User: How does a minibinder grip a site where exposed hydrophobic side chains lie among charged ones? The target is a bacterial DUF2147 domain-containing protein.

Target: MKKHITLLMLLFFAVSIQAQQGTIFGQWKTIDDETGEAMSIIEIYKKDDKVFGKIIDILNPANRDKTCIYCKGEDYDKPLIGLDIIKSLEKDDDEYEGGTIFDPEKGKEYKAKLWIDEDDKNILNVRGYIAFLFRTQQWVRR

Starting binder: SLFFKSSPPSPEKAKRALKFAEVLMEDAEEEFGVTPEEKELFTEIAAYHLFHIIRDLGMDEKEIEESLKKVKAMTPEEKLEAFIEIVQ

A model of the two together, with the target as the first chain:
């Protein structure tokens, strides 16, 4: 009885910790604000203690072969699929910030803040800034 | 667009951009010795850039109001840094 209660408490604790902590890592659908349709798949991953996001799919076939004509340096004119668009975020409490998000269609780079939605672990809030001005989008876990 | 969709221009967004610029520049004369003529010019420049940023981000009214509260709470030095970032 004491051994079974201890095991159950450990399992409950492990499940409770996992259920409280939504992970930012994994695959996320970007959502068109006007249509509600998924537009692309972004994979958020860790590299060298920093957080990155890479386009791994573009769901409209007409756009899958597009390249980054607004990218600078070695990314110029490379395929959008495979491009890191989120770069160098760092964890700060329950948020990720200190890095950037790039819009390859506009050629615009923004300071970025990302966090798992407080009410739905399958929602990622993606906020871009220019100075104190910002826009927040919600991406949906794949 | 994969991320931020631009919003159409409107007189209301232009009015908001001017308000942001006025708040951003309100300390410039006293804190940095900017002349009234320079303040007017910098306010116009800031309003132009802010209008385009608000449009390009596609900010909604709640986000605009939240951002206005933030700039009102800035120190004069923070406002100067924001001005520099906005006009780049």
């Amino acid at each position: 009885m004491k051994k079974h209660i201890t095991l159950l408490m450990l399992l409950f604790f492990a499940v409770s910790i996992q259920a409280q902590q939504g992970t930012i890592f994994g695959q996320w659908k970007t959502i068109d604000d006007e249509t509600g349709e998924a537009m692309s798949i972004i994979e958020i991953y860790k590299k060298d203690d920093k957080v990155f996001g890479k386009i791994i799919d573009i769901l409209n076939p007409a756009n899958r072969d597009k390249t980054c004509i607004y990218c600078k340096g070695e990314d110029y004119d490379k395929p959008l699929i495979g491009l890191d668009i989120i770069k160098s975020l760092e964890k700060d409490d329950d948020e990720y910030e200190g890095g950037t998000i790039f819009d390859p269609e506009k050629g615009k780079e923004y300071k970025a803040k990302l966090w798992i939605d407080e009410d739905d672990k399958n929602i990622l809030n993606v906020r871009g800034y220019i100075a104190f001005l910002f826009r927040t989008q919600q991406w949906v876990r794949r | 667009s994969l991320f931020f969709k631009s919003s159409p221009p409107s007189p209301e967004k232009a009015k908001r951009a001017l308000k942001f610029a006025e708040v951003l520049m309100e300390d410039a004369e006293e804190e940095f010795g900017v002349t009234p003529e320079e303040k007017e010019l910098f306010t116009e420049i800031a309003a132009y850039h802010l209008f385009h940023i608000i449009r390009d981000l596609g900010m909604d009214e709640k986000e605009i109001e939240e951002s206005l509260k933030k700039v009102k709470a800035m120190t004069p030095e923070e406002k100067l840094e924001a001005f520099i970032e906005i006009v780049q």

Model: It has to cover the oily groups while leaving the charges access to water or a partner. Every structure and outcome here is computed, not measured.

User: Does changing isoleucine 86 to lysine improve the fit?

Model: No, predicted binding is far worse. In helix 4, Ile86 rests against the target's Ala131 and Phe132. The mutant cannot be placed reliably, perhaps because a charge suits this nonpolar patch poorly.

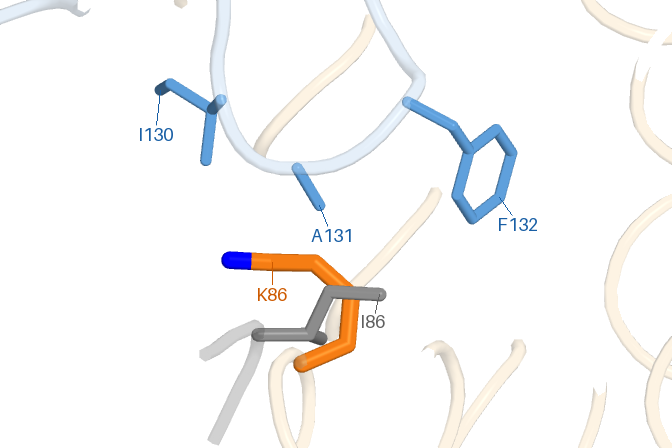
Isoleucine 86 to lysine, with the old side chain gray, the new one orange, and target Ile130, Ala131 and Phe132 blue. These views use one predicted model apiece and draw its polar contacts as dashes; a bond that most other predictions lack is treated as absent in the text.

User: Does aspartate 60 to threonine help, hurt, or do neither?

Model: It helps greatly in the prediction and is carried forward. This loop residue gives up a salt bridge to target Arg135, which threonine only grazes. Binder Glu85 gains contact with target Ile130, but the contacts do not explain so large a gain.

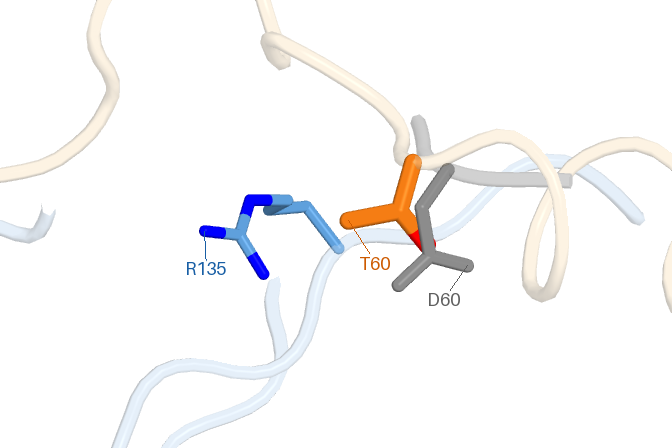
Aspartate 60 to threonine beside target Arg135.

User: What is expected of alanine 82 to threonine, relative to the best design so far?

Model: Binding is likely impaired. Both side chains meet target Phe132 from helix 4, but binder Ser67 loses its hydrogen bond to that residue's backbone. The branched threonine may crowd the ring.

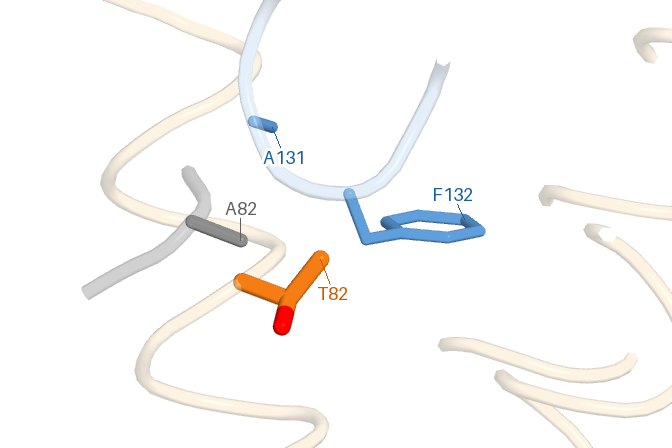
Alanine 82 to threonine beside target Ala131 and Phe132.

User: Briefly, what does glutamate 63 to aspartate do to binding?

Model: It is predicted to impair it severely. This helix 3 residue keeps its salt bridge to target Arg135 and its hydrogen bond to the backbone of target Thr136, but loses target Phe134. Binder Ser67 also lets go of target Phe132. Glutamate's extra carbon seems to matter, since the charge is unchanged.

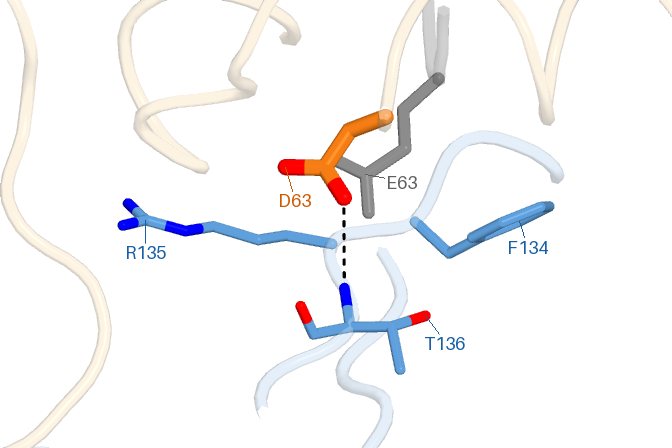
Glutamate 63 to aspartate beside target Phe134, Arg135 and Thr136.

User: Is the lysine 5 to aspartate mutant stronger or weaker?

Model: Neither, it is predicted to be on par with the best design so far. Salt bridges from the binder's N-terminal loop to target Asp32 and Glu34 give way to a like charge near target Asp32 and Asp33. Water may screen these charges.

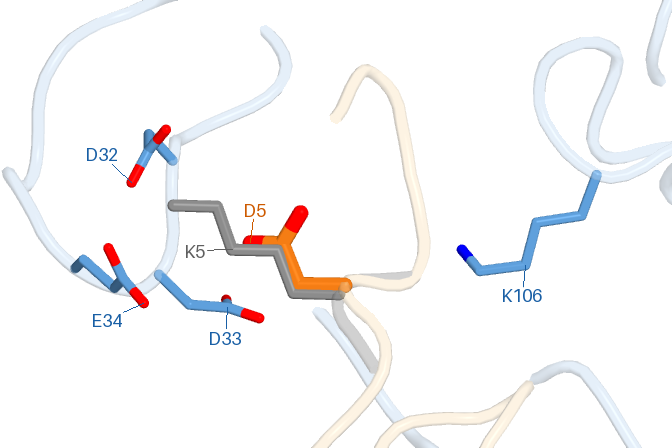
Lysine 5 to aspartate near target Asp32, Asp33 and Glu34.

User: Does methionine 74 to valine improve complementarity?

Model: No, modelled binding worsens sharply. Met74 reaches target Phe132 from the loop after helix 3, and the mutant has no dependable bound arrangement. Valine may be too short to cover the ring.

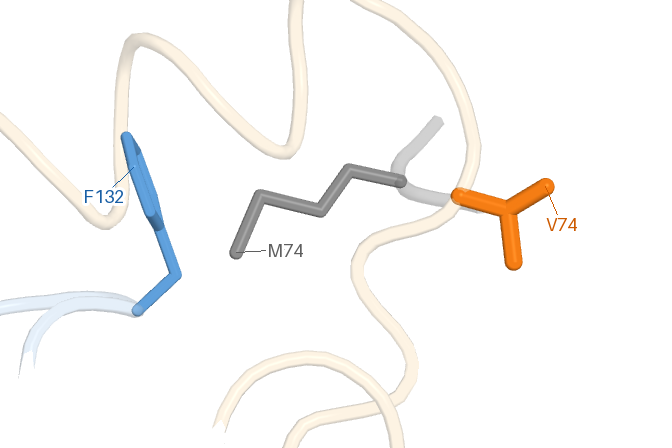
Methionine 74 to valine near target Phe132, with the mutant laid onto the earlier design's pose.

User: How would you rate phenylalanine 4 to tyrosine?

Model: Neutral, as computed. This loop residue still lies against the target's Tyr110, Arg135 and Gln137, and adds a hydrogen bond to the backbone of target Gly128. That bond may only repay the cost of taking the hydroxyl out of water.

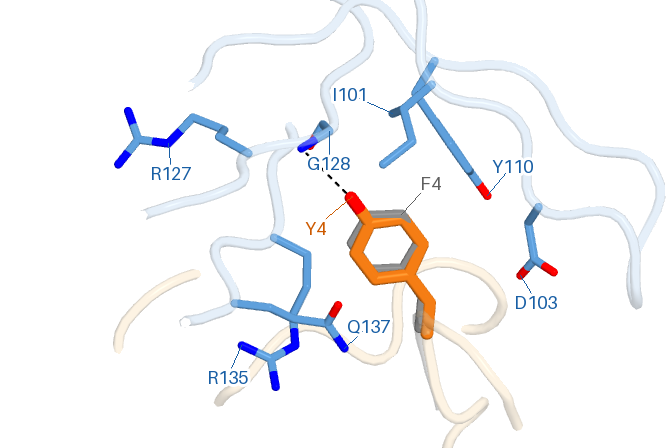
Phenylalanine 4 to tyrosine among target Tyr110, Gly128, Arg135 and Gln137.

User: What is the expected outcome of lysine 5 to tyrosine?

Model: Likely comparable to the best design so far. Tyrosine trades both salt bridges for packing and a hydrogen bond with target Glu34. As with aspartate, the positive charge appears dispensable.

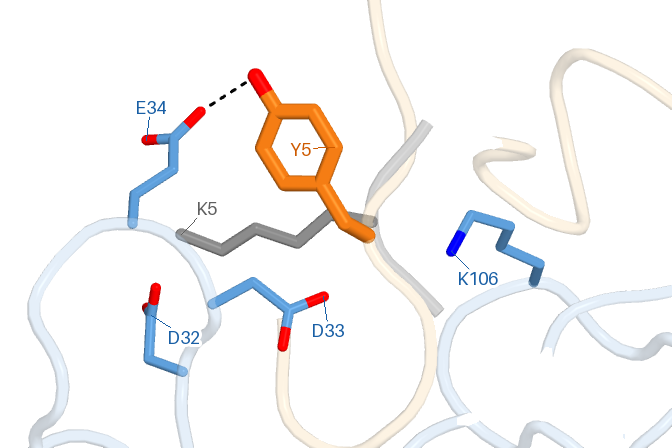
Lysine 5 to tyrosine near target Asp32, Asp33 and Glu34.

User: In brief, what about glutamate 66 to valine with valine 71 to alanine?

Model: No appreciable effect is predicted. In helix 3, Val66 still touches target Phe134 and Ala71 still touches target Phe132. The smaller side chains apparently give enough cover, at least as a pair.

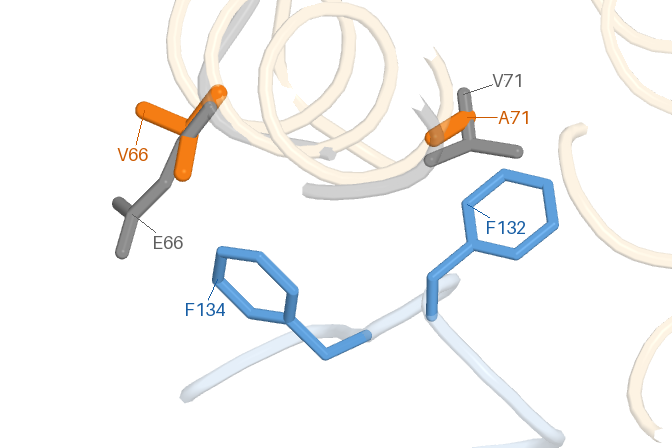
Glutamate 66 to valine and valine 71 to alanine beside target Phe132 and Phe134.

User: Is the mutant with lysine 70 to histidine and glutamate 85 to arginine stronger or weaker?

Model: Weaker, by prediction. In helix 3, His70 relieves a like-charge pairing with target Arg127. In helix 4, however, Arg85 loses glutamate's salt bridge to target Lys111, its contact with target Ile130 and its hydrogen bond to the backbone of target Ala131. Those losses may dominate, but neither edit is tested alone.

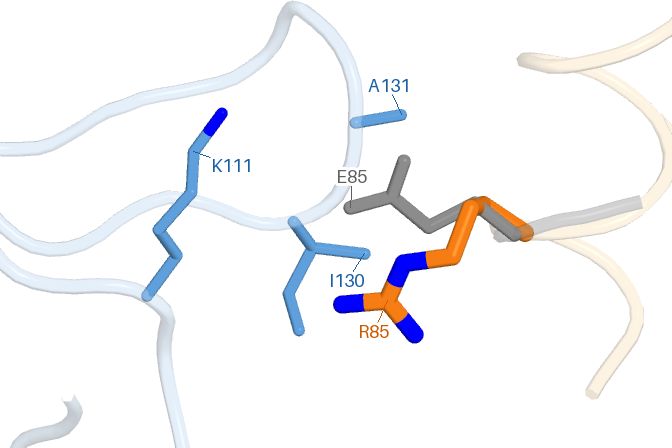
Glutamate 85 to arginine near target Lys111, Ile130 and Ala131.

User: Do glutamate 66 to phenylalanine and alanine 82 to methionine improve the fit?

Model: No, computed binding is much worse. The two positions still meet target Phe134 and Phe132 respectively, but binder Leu50 and Ile54 lose contact with target Leu133. Crowding at position 82 would agree with the threonine result, though either edit could be responsible.

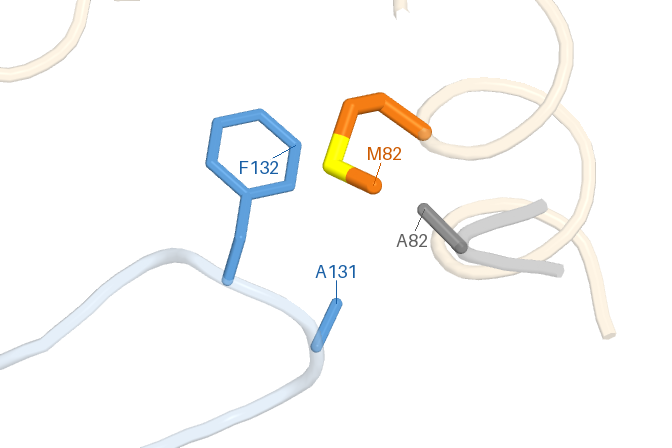
Alanine 82 to methionine beside target Ala131 and Phe132.

User: Rate phenylalanine 3 to tyrosine with leucine 57 to glutamate: helps, hurts, or neutral?

Model: The pair is predicted to hurt badly. In the N-terminal loop, Phe3 nestles among target residues including Ile42, Ile85, Pro104 and Trp139, whereas Tyr3 holds no lasting contact. In helix 2, Glu57 gains salt bridges to target Lys106 and Lys108 but loses leucine's packing against target Leu133 and Phe134. Both edits add polarity at oily contacts, and their effects cannot be separated.

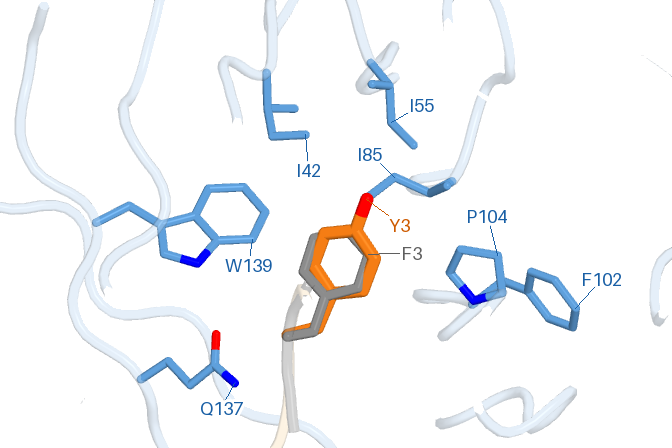
Phenylalanine 3 to tyrosine near target Ile42, Ile85, Pro104 and Trp139.

User: What should I expect from leucine 50 to isoleucine with phenylalanine 51 to tyrosine?

Model: Binding is likely improved, and both helix 2 edits are carried forward. Ile50 keeps target Leu133 but leaves target Phe132, while position 51 has no persistent target contact before or after. Farther away, binder Leu2 gains packing against target Ile58 and Glu105, and binder Phe3 against target Ile55. The binder may settle differently, but neither edit can take the credit alone.

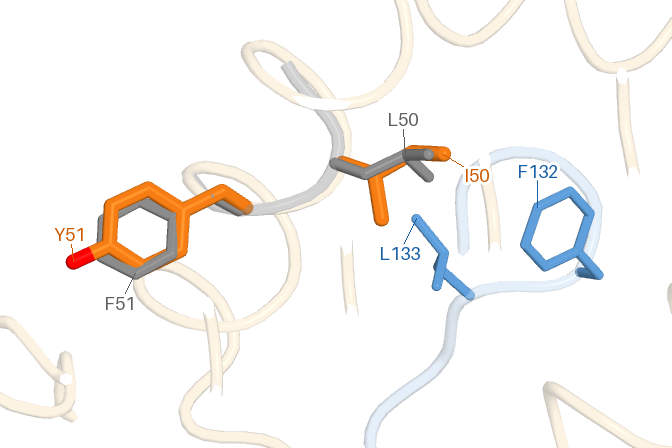
Leucine 50 to isoleucine and phenylalanine 51 to tyrosine, with target Phe132 and Leu133.

User: Briefly, does leucine 2 to glutamate affect binding?

Model: Essentially no effect is predicted. Leu2 lies against target Ile58 and Glu105, with a backbone hydrogen bond to the latter, while glutamate merely brushes them. Contacts so near the chain's tip may contribute little.

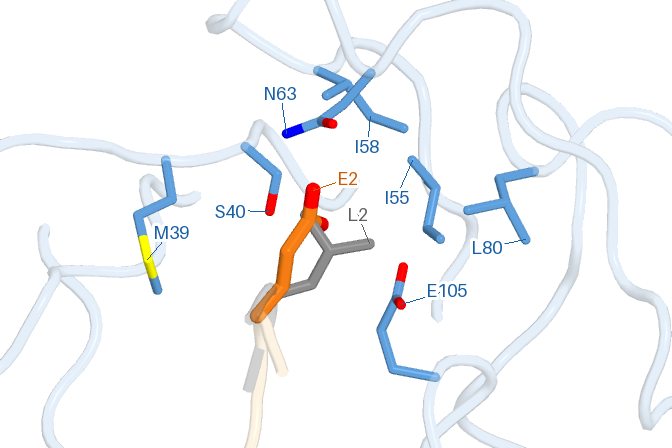
Leucine 2 to glutamate near target Met39, Ile58, Asn63 and Glu105.

User: Is phenylalanine 20 to leucine stronger or weaker than the best design so far?

Model: Neither, they are modelled as about equal. From helix 1, leucine keeps target Phe132 but loses target Leu133, which binder Ile86 now touches, possibly compensating.

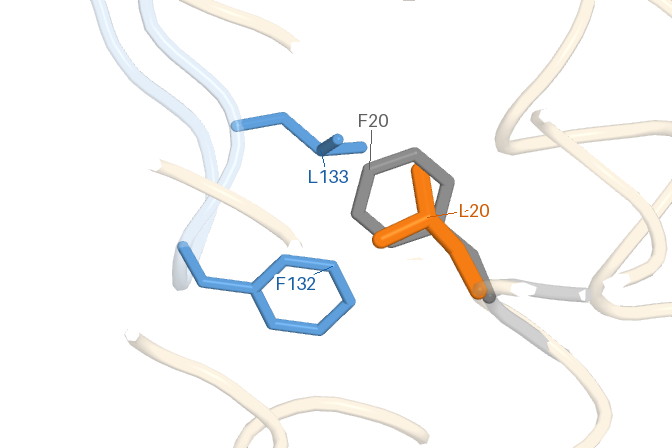
Phenylalanine 20 to leucine beside target Phe132 and Leu133.

User: Do alanine 82 to glycine and isoleucine 86 to tyrosine improve complementarity?

Model: No, predicted binding falls steeply. Gly82 scarcely reaches target Phe132, although Tyr86 spreads across target Ile130 through Leu133 and hydrogen bonds to the backbone there. Glycine may loosen helix 4, or tyrosine may be too bulky. The pair leaves this unresolved.

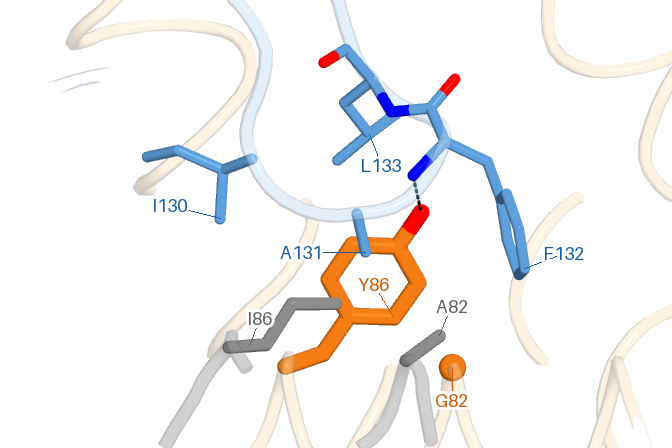
Alanine 82 to glycine and isoleucine 86 to tyrosine beside target Ile130 through Leu133.

User: Which design is best overall?

Model: The one combining aspartate 60 to threonine, leucine 50 to isoleucine and phenylalanine 51 to tyrosine. It is predicted to bind far better than the start, with a confidently modelled interface.

Final binder: SLFFKSSPPSPEKAKRALKFAEVLMEDAEEEFGVTPEEKELFTEIAAYHIYHIIRDLGMTEKEIEESLKKVKAMTPEEKLEAFIEIVQ

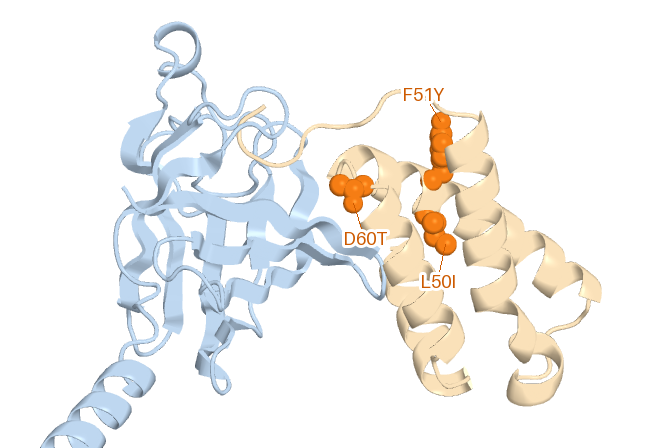
The final complex, with the target pale blue, the binder pale orange and side chains that differ from the start as orange spheres.

User: What does this target want from a binder?

Model: The predictions favor a snug nonpolar cradle for target Phe132, with a small alanine at binder position 82, a long methionine at 74 and isoleucine at 86. They favor glutamate at 63, spanning target Phe134 and Arg135, and threonine over aspartate at 60.

Paired edits suggest, less firmly, keeping the binder's Phe3 and Leu57 hydrophobic, its Glu85 opposite target Lys111, and its Ile50 together with Tyr51. Binder positions 2, 4, 5 and 20 tolerate the replacements tried, as do 66 and 71 when made smaller together.

The predictions argue against adding charge or bulk to the cradle, shortening the side chains at 63 and 74, and assuming that a new salt bridge or hydrogen bond must help.